The target is a translation elongation factor-like protein from unclassified Elusimicrobiota.

Target sequence: MTTKKDKNDANKKAGKPAGDLPRTPIADITPEQQIVGATFLGKVSHYFSHLHVFGVPLEAPLAVGDTIRVKGHTTDLTQKVEHMQVDHLSVQSAAPGETAAVQVADKVRPGDAVYKV

Starting nanobody, numbered sequentially along the chain: QVQLQESGGGLVQAGGSLRLSCAASGSISSTRPRGWYRQAPGKEREFVAGIGRRGSTHYADSVKGRFTISRDNAKNTVYLQMNSLKPEDTAVYYCAVILLWYTTDDGEPYYDVDYWGQGTQVTVSS

Every structure and binding outcome here comes from prediction rather than measurement.

The first variant is S27F+G52E. Binder S27, in CDR1, has no stable contact with the target, and G52, in CDR2, only grazes target D87. The modelled interaction gets much weaker, and the nanobody can no longer be placed reliably. A glutamate next to acidic D87 could bring both crowding and charge repulsion, though its effect cannot be separated from that of S27F.

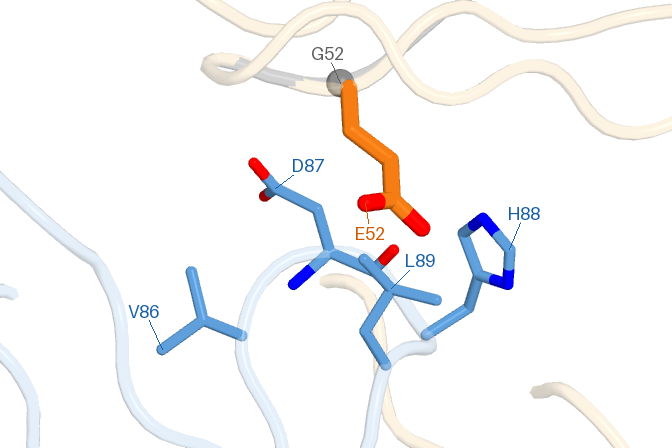
G52E laid onto the earlier pose near target V86, D87, H88 and L89, with the old side chain gray, the new one orange and target residues blue. These views use one predicted model apiece and draw its polar contacts as dashes; the text goes by what most predictions agree on, which may be fewer bonds.

Y110N+D114E changes CDR3 of the starting design, where Y110 lies against target F48 and L51 and D114 makes no lasting contact. Predicted binding is about the same, so neither mutation is kept. In a shifted pose, N110 still touches both residues and hydrogen-bonds to target H50, binder Y102 reaches F48, and E114 stays unengaged. The added contacts may offset the loss of the aromatic ring.

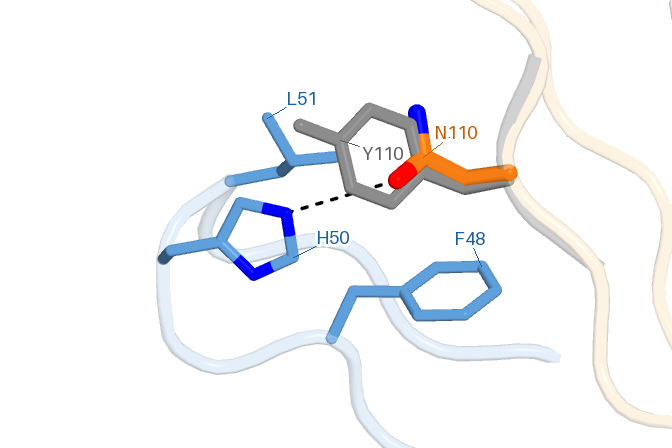
Y110N beside target F48, H50 and L51.

R53T replaces a CDR2 arginine that rests on target G97 and E98, hydrogen-bonds to the G97 backbone and uses its own backbone to bond to target D87. The modelled interaction is essentially unchanged, and the starting design remains the running best. T53 keeps the backbone bond and adds a side-chain bond to D87, but leaves G97 and E98. With contacts also gained and lost elsewhere as the binder moves, this looks like an even trade.

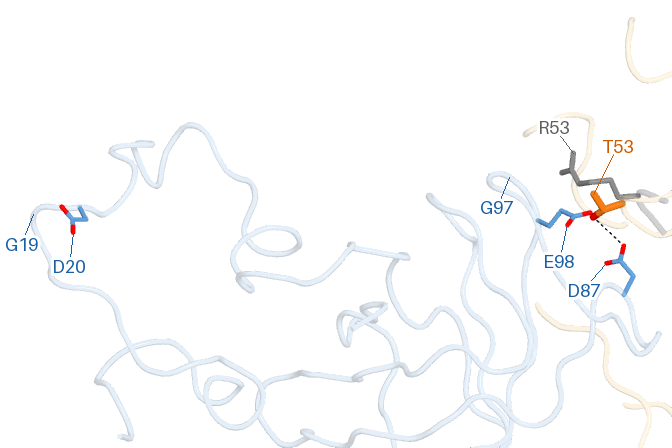
R53T with target G19, D20, D87, G97 and E98.

In S29N, the old CDR1 serine just brushes target D20. The mutation makes no appreciable difference to predicted binding and is not carried forward. The pose adjusts, and N29 hydrogen-bonds to D20 and the backbone of target G19. Such bonds may do little more than replace those the same groups would make with water.

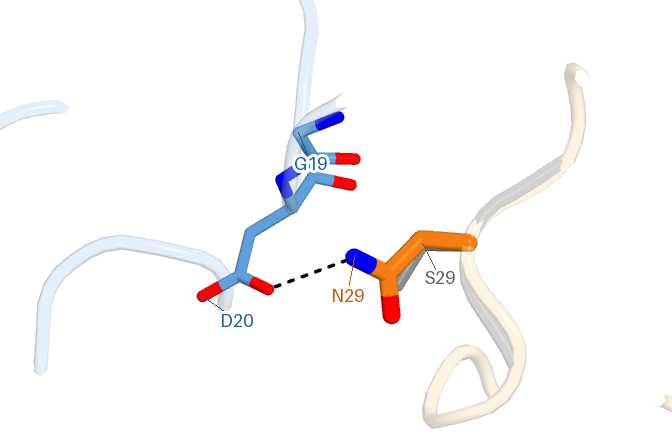
S29N near target G19 and D20, with the old binder laid onto the new pose.

R53K+Y110F alters the arginine that contacts target D87, G97 and E98, along with the tyrosine on target F48 and L51. The pair is predicted to impair binding and is dropped. K53 retains D87 and E98 but loses G97, while F110 touches F48, L51 and target H50. The shifted pose also breaks the backbone hydrogen bond from binder L99 to target T99. Similar losses were tolerated with R53T, so the contacts do not readily explain the decline.

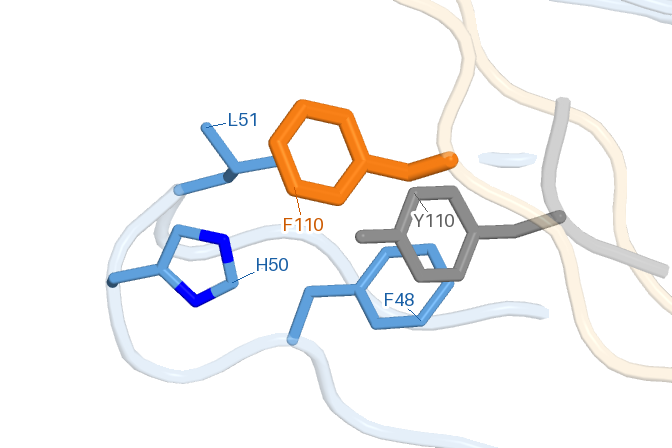
Y110F against target F48, H50 and L51.

S27V+L100R combines a change at the unengaged binder S27 with one at CDR3 residue L100, which nestles among target F48, G55, T99 and A101. Predicted binding falls sharply, and the starting design stays. No dependable pose emerges. A long, charged arginine probably suits the leucine's largely nonpolar site poorly, although S27V may contribute.

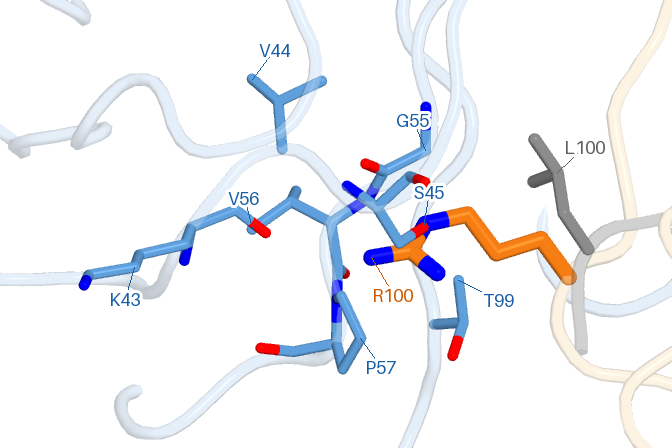
L100R laid onto the earlier pose, near target S45, G55, V56, P57 and T99.

L100I+T103I changes that same leucine and binder T103, whose backbone hydrogen-bonds to target Q85. The modelled interaction gets weaker than in the running best. I100 keeps target F48 and T99 and picks up H46, but loses G55 and A101; I103 preserves the Q85 bond and touches target H88. Isoleucine branches closer to the backbone and may fit the leucine's site less well, but neither mutation is tested alone.

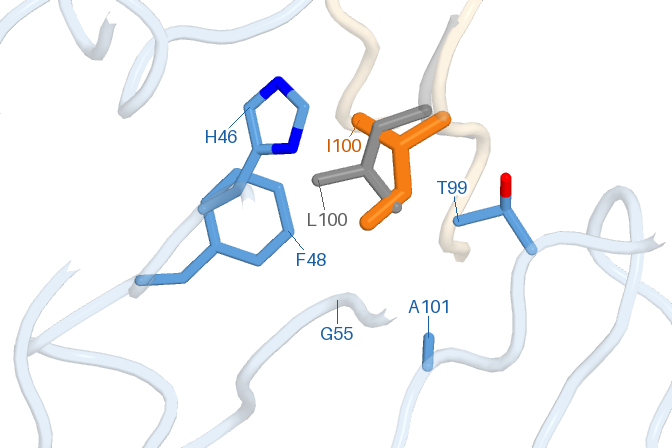
L100I among target H46, F48, G55, T99 and A101, with the old binder laid onto the new pose.

Y102R replaces a CDR3 tyrosine that sits against target L51, V53, Q85 and A101. This single mutation is predicted to impair binding severely and is discarded. Without a trustworthy pose, the arginine's contacts are unknown. The likely problem is that a mostly hydrophobic patch loses its aromatic cover and is offered a charge that is costly to bury.

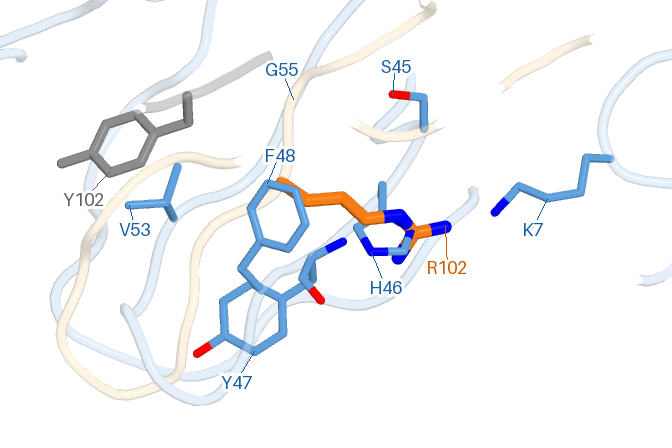
Y102R laid onto the earlier pose, with target residues including H46, Y47, F48 and V53.

P109S changes a CDR3 proline that has no persistent contact with the target. The modelled interaction gets stronger, making this variant the running best. The pose shifts, but S109 has no steady partner either, so its contacts do not explain the gain. One possibility is that removing proline's backbone constraint lets the loop settle more comfortably.

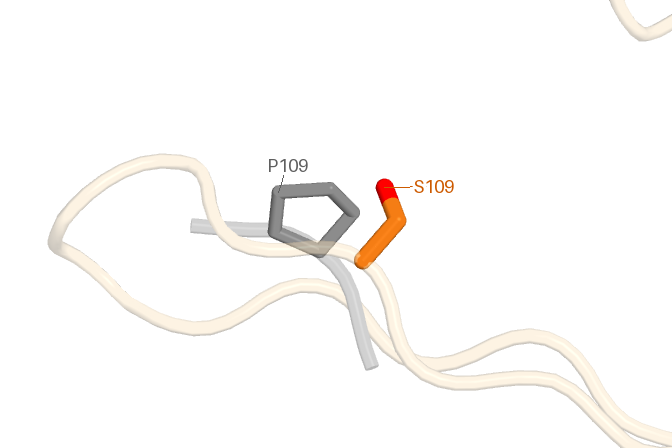
P109S, with no target residue close enough to be drawn.

S56H+Y111K is built on the P109S design. Binder S56, in CDR2, touches target L89, while Y111, in CDR3, skims target T2, T3 and F48. Together the mutations are predicted to impair binding, and both are left behind. In the altered pose, H56 still meets L89, but K111 has no stable contact. Losing the ring at 111 or adding bulk at 56 could be responsible.

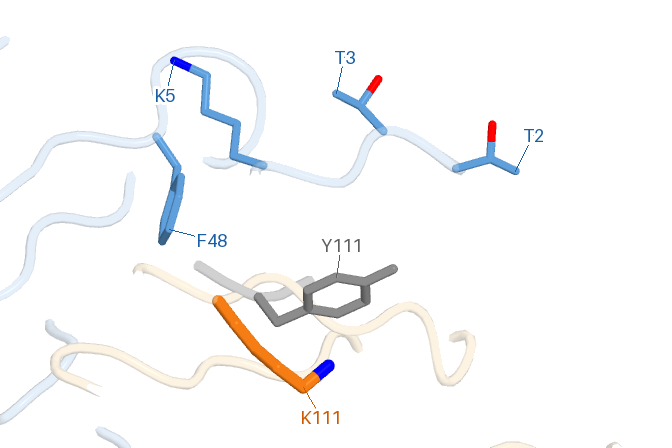
Y111K near target T2, T3, K5 and F48.

D112A shortens a CDR3 aspartate that, in the running best, leans on target H46 and no longer has its original salt bridge to target K7. Predicted binding improves, and D112A joins P109S. A112 contacts both H46 and target F48. As the binder repositions, its Y102 also reaches F48, while its L99 and L100 let go of target T99. A small nonpolar group probably sits against these rings more easily than a carboxylate without a charged partner.

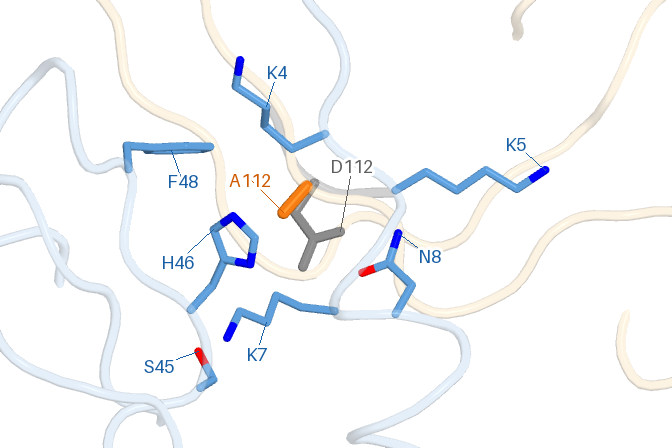
D112A with target residues including K7, S45, H46 and F48.

L99Y+W101S acts on CDR3, where L99 touches target S45 and W101 lies across target D87 and H88, sharing a backbone-to-backbone hydrogen bond with H88. The result is a weaker modelled interaction, so the running best stands. Y99 adds target H46, and S101 still contacts H88 and bonds to its backbone but leaves D87. Binder P33 and R53 also lose D87, although binder H58 gains it. The tryptophan may help organize this region, but L99Y could also drive the rearrangement.

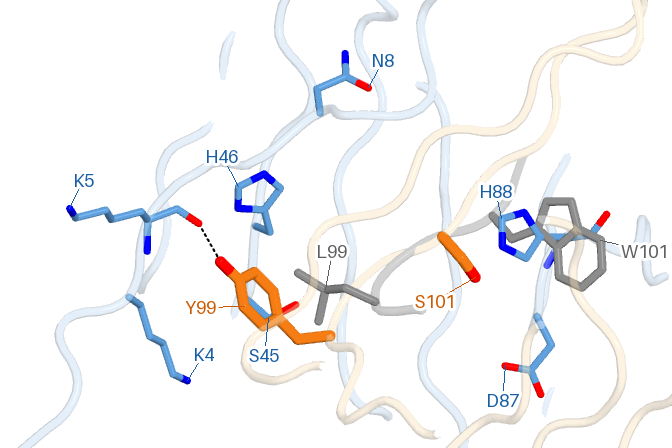
L99Y+W101S with target residues including S45, H46, D87 and H88.

Y102H swaps the tyrosine that now spans target F48, L51, V53, Q85 and A101. Binding is predicted to weaken, and the tyrosine is retained. H102 keeps F48, V53 and Q85 and hydrogen-bonds to Q85, but no longer reaches L51 or A101. Together with Y102R, this suggests that broad coverage by a large, uncharged ring matters more here than an added polar bond.

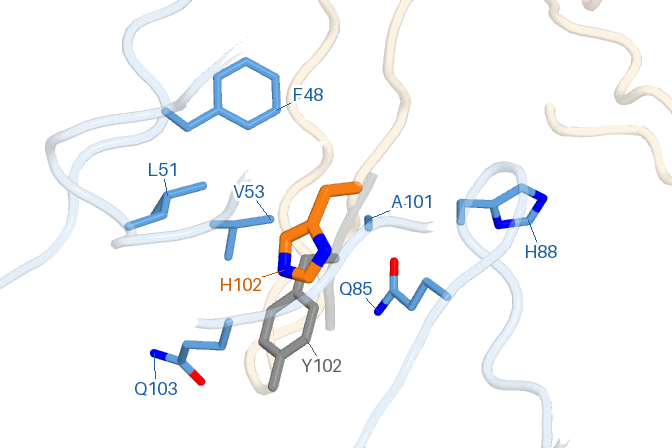
Y102H among target F48, L51, V53, Q85, H88, A101 and Q103.

L100D replaces the leucine now seated against target H46, F48, G55 and A101. The modelled interaction becomes far weaker, and the mutation is rejected. D100 hydrogen-bonds to target S45 and the H46 backbone and still touches H46 and F48, but loses G55 and A101. Binder W101 also loses its backbone bond to target H88. The new bonds probably cannot repay burying a charge, and all the variants at position 100 fit a preference for leucine's shape and hydrophobicity.

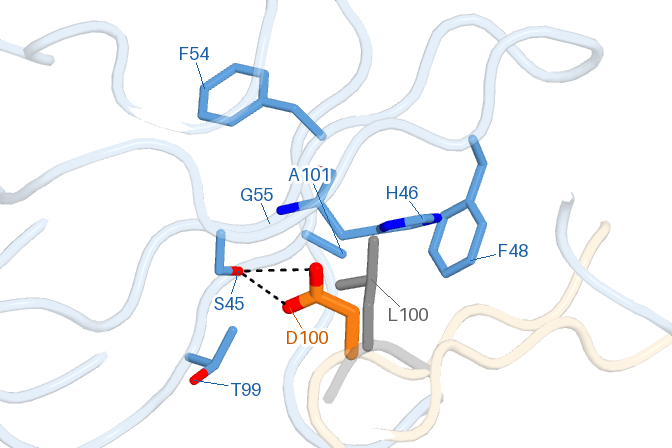
L100D with target S45, H46, F48, F54, G55, T99 and A101.

R53T+Y111F changes the arginine contacting target D87, G97 and E98, and a tyrosine that now rests on target M1. The combination is predicted to improve binding and becomes the running best. T53 bonds to D87 through both backbone and side chain, while F111 only lightly meets target D6 and F48 in a shifted pose. R53T alone was neutral in the starting design, so the gain may come from Y111F, from the pairing, or from threonine working better alongside P109S+D112A. The contacts do not settle which.

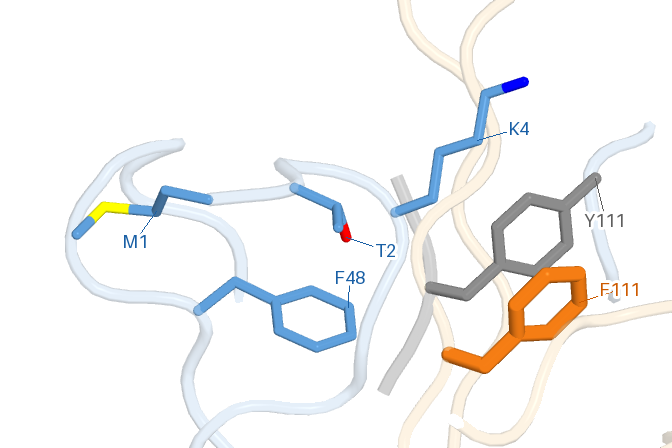
Y111F near target M1, T2, K4 and F48.

The best design overall is R53T+P109S+Y111F+D112A. Its interface is modelled with confidence, and its predicted binding is far stronger than that of the starting nanobody.

Final sequence: QVQLQESGGGLVQAGGSLRLSCAASGSISSTRPRGWYRQAPGKEREFVAGIGTRGSTHYADSVKGRFTISRDNAKNTVYLQMNSLKPEDTAVYYCAVILLWYTTDDGESYFAVDYWGQGTQVTVSS

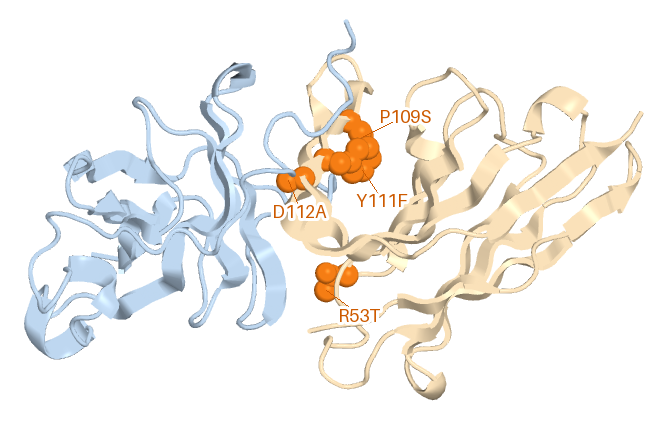
The final complex, with the target pale blue, the binder pale orange and the side chains that differ from the start as orange spheres.

The predictions favor a binder whose CDR3 covers the target surface around H46, F48, L51, V53, G55 and A101 with nonpolar and aromatic side chains. That means leucine at binder position 100, tyrosine at 102, where it finally also hydrogen-bonds to target Q103, and a small uncharged residue such as alanine at 112. Binder Y110 adds cover, though asparagine is tolerated there alongside D114E. Serine is favored over proline at 109, and phenylalanine appears acceptable at 111, although neither has much direct contact.

Beside this patch, the favored design holds target D87 and H88 with the large ring of W101, and bonds to target H88 and Q85 through the backbone of W101 and T103. CDR2 supplies polar partners: T53 bonds to target D87, and R54, which is never varied, forms a salt bridge with target E98.

The predictions argue most clearly against a charge at binder position 100 or 102, or a smaller polar ring at 102. Paired mutations also caution, less directly, against glutamate at 52, isoleucine at 100, serine at 101 and lysine at 111. Extra hydrogen bonds are an unreliable route to stronger modelled binding, especially when they come at the cost of hydrophobic packing.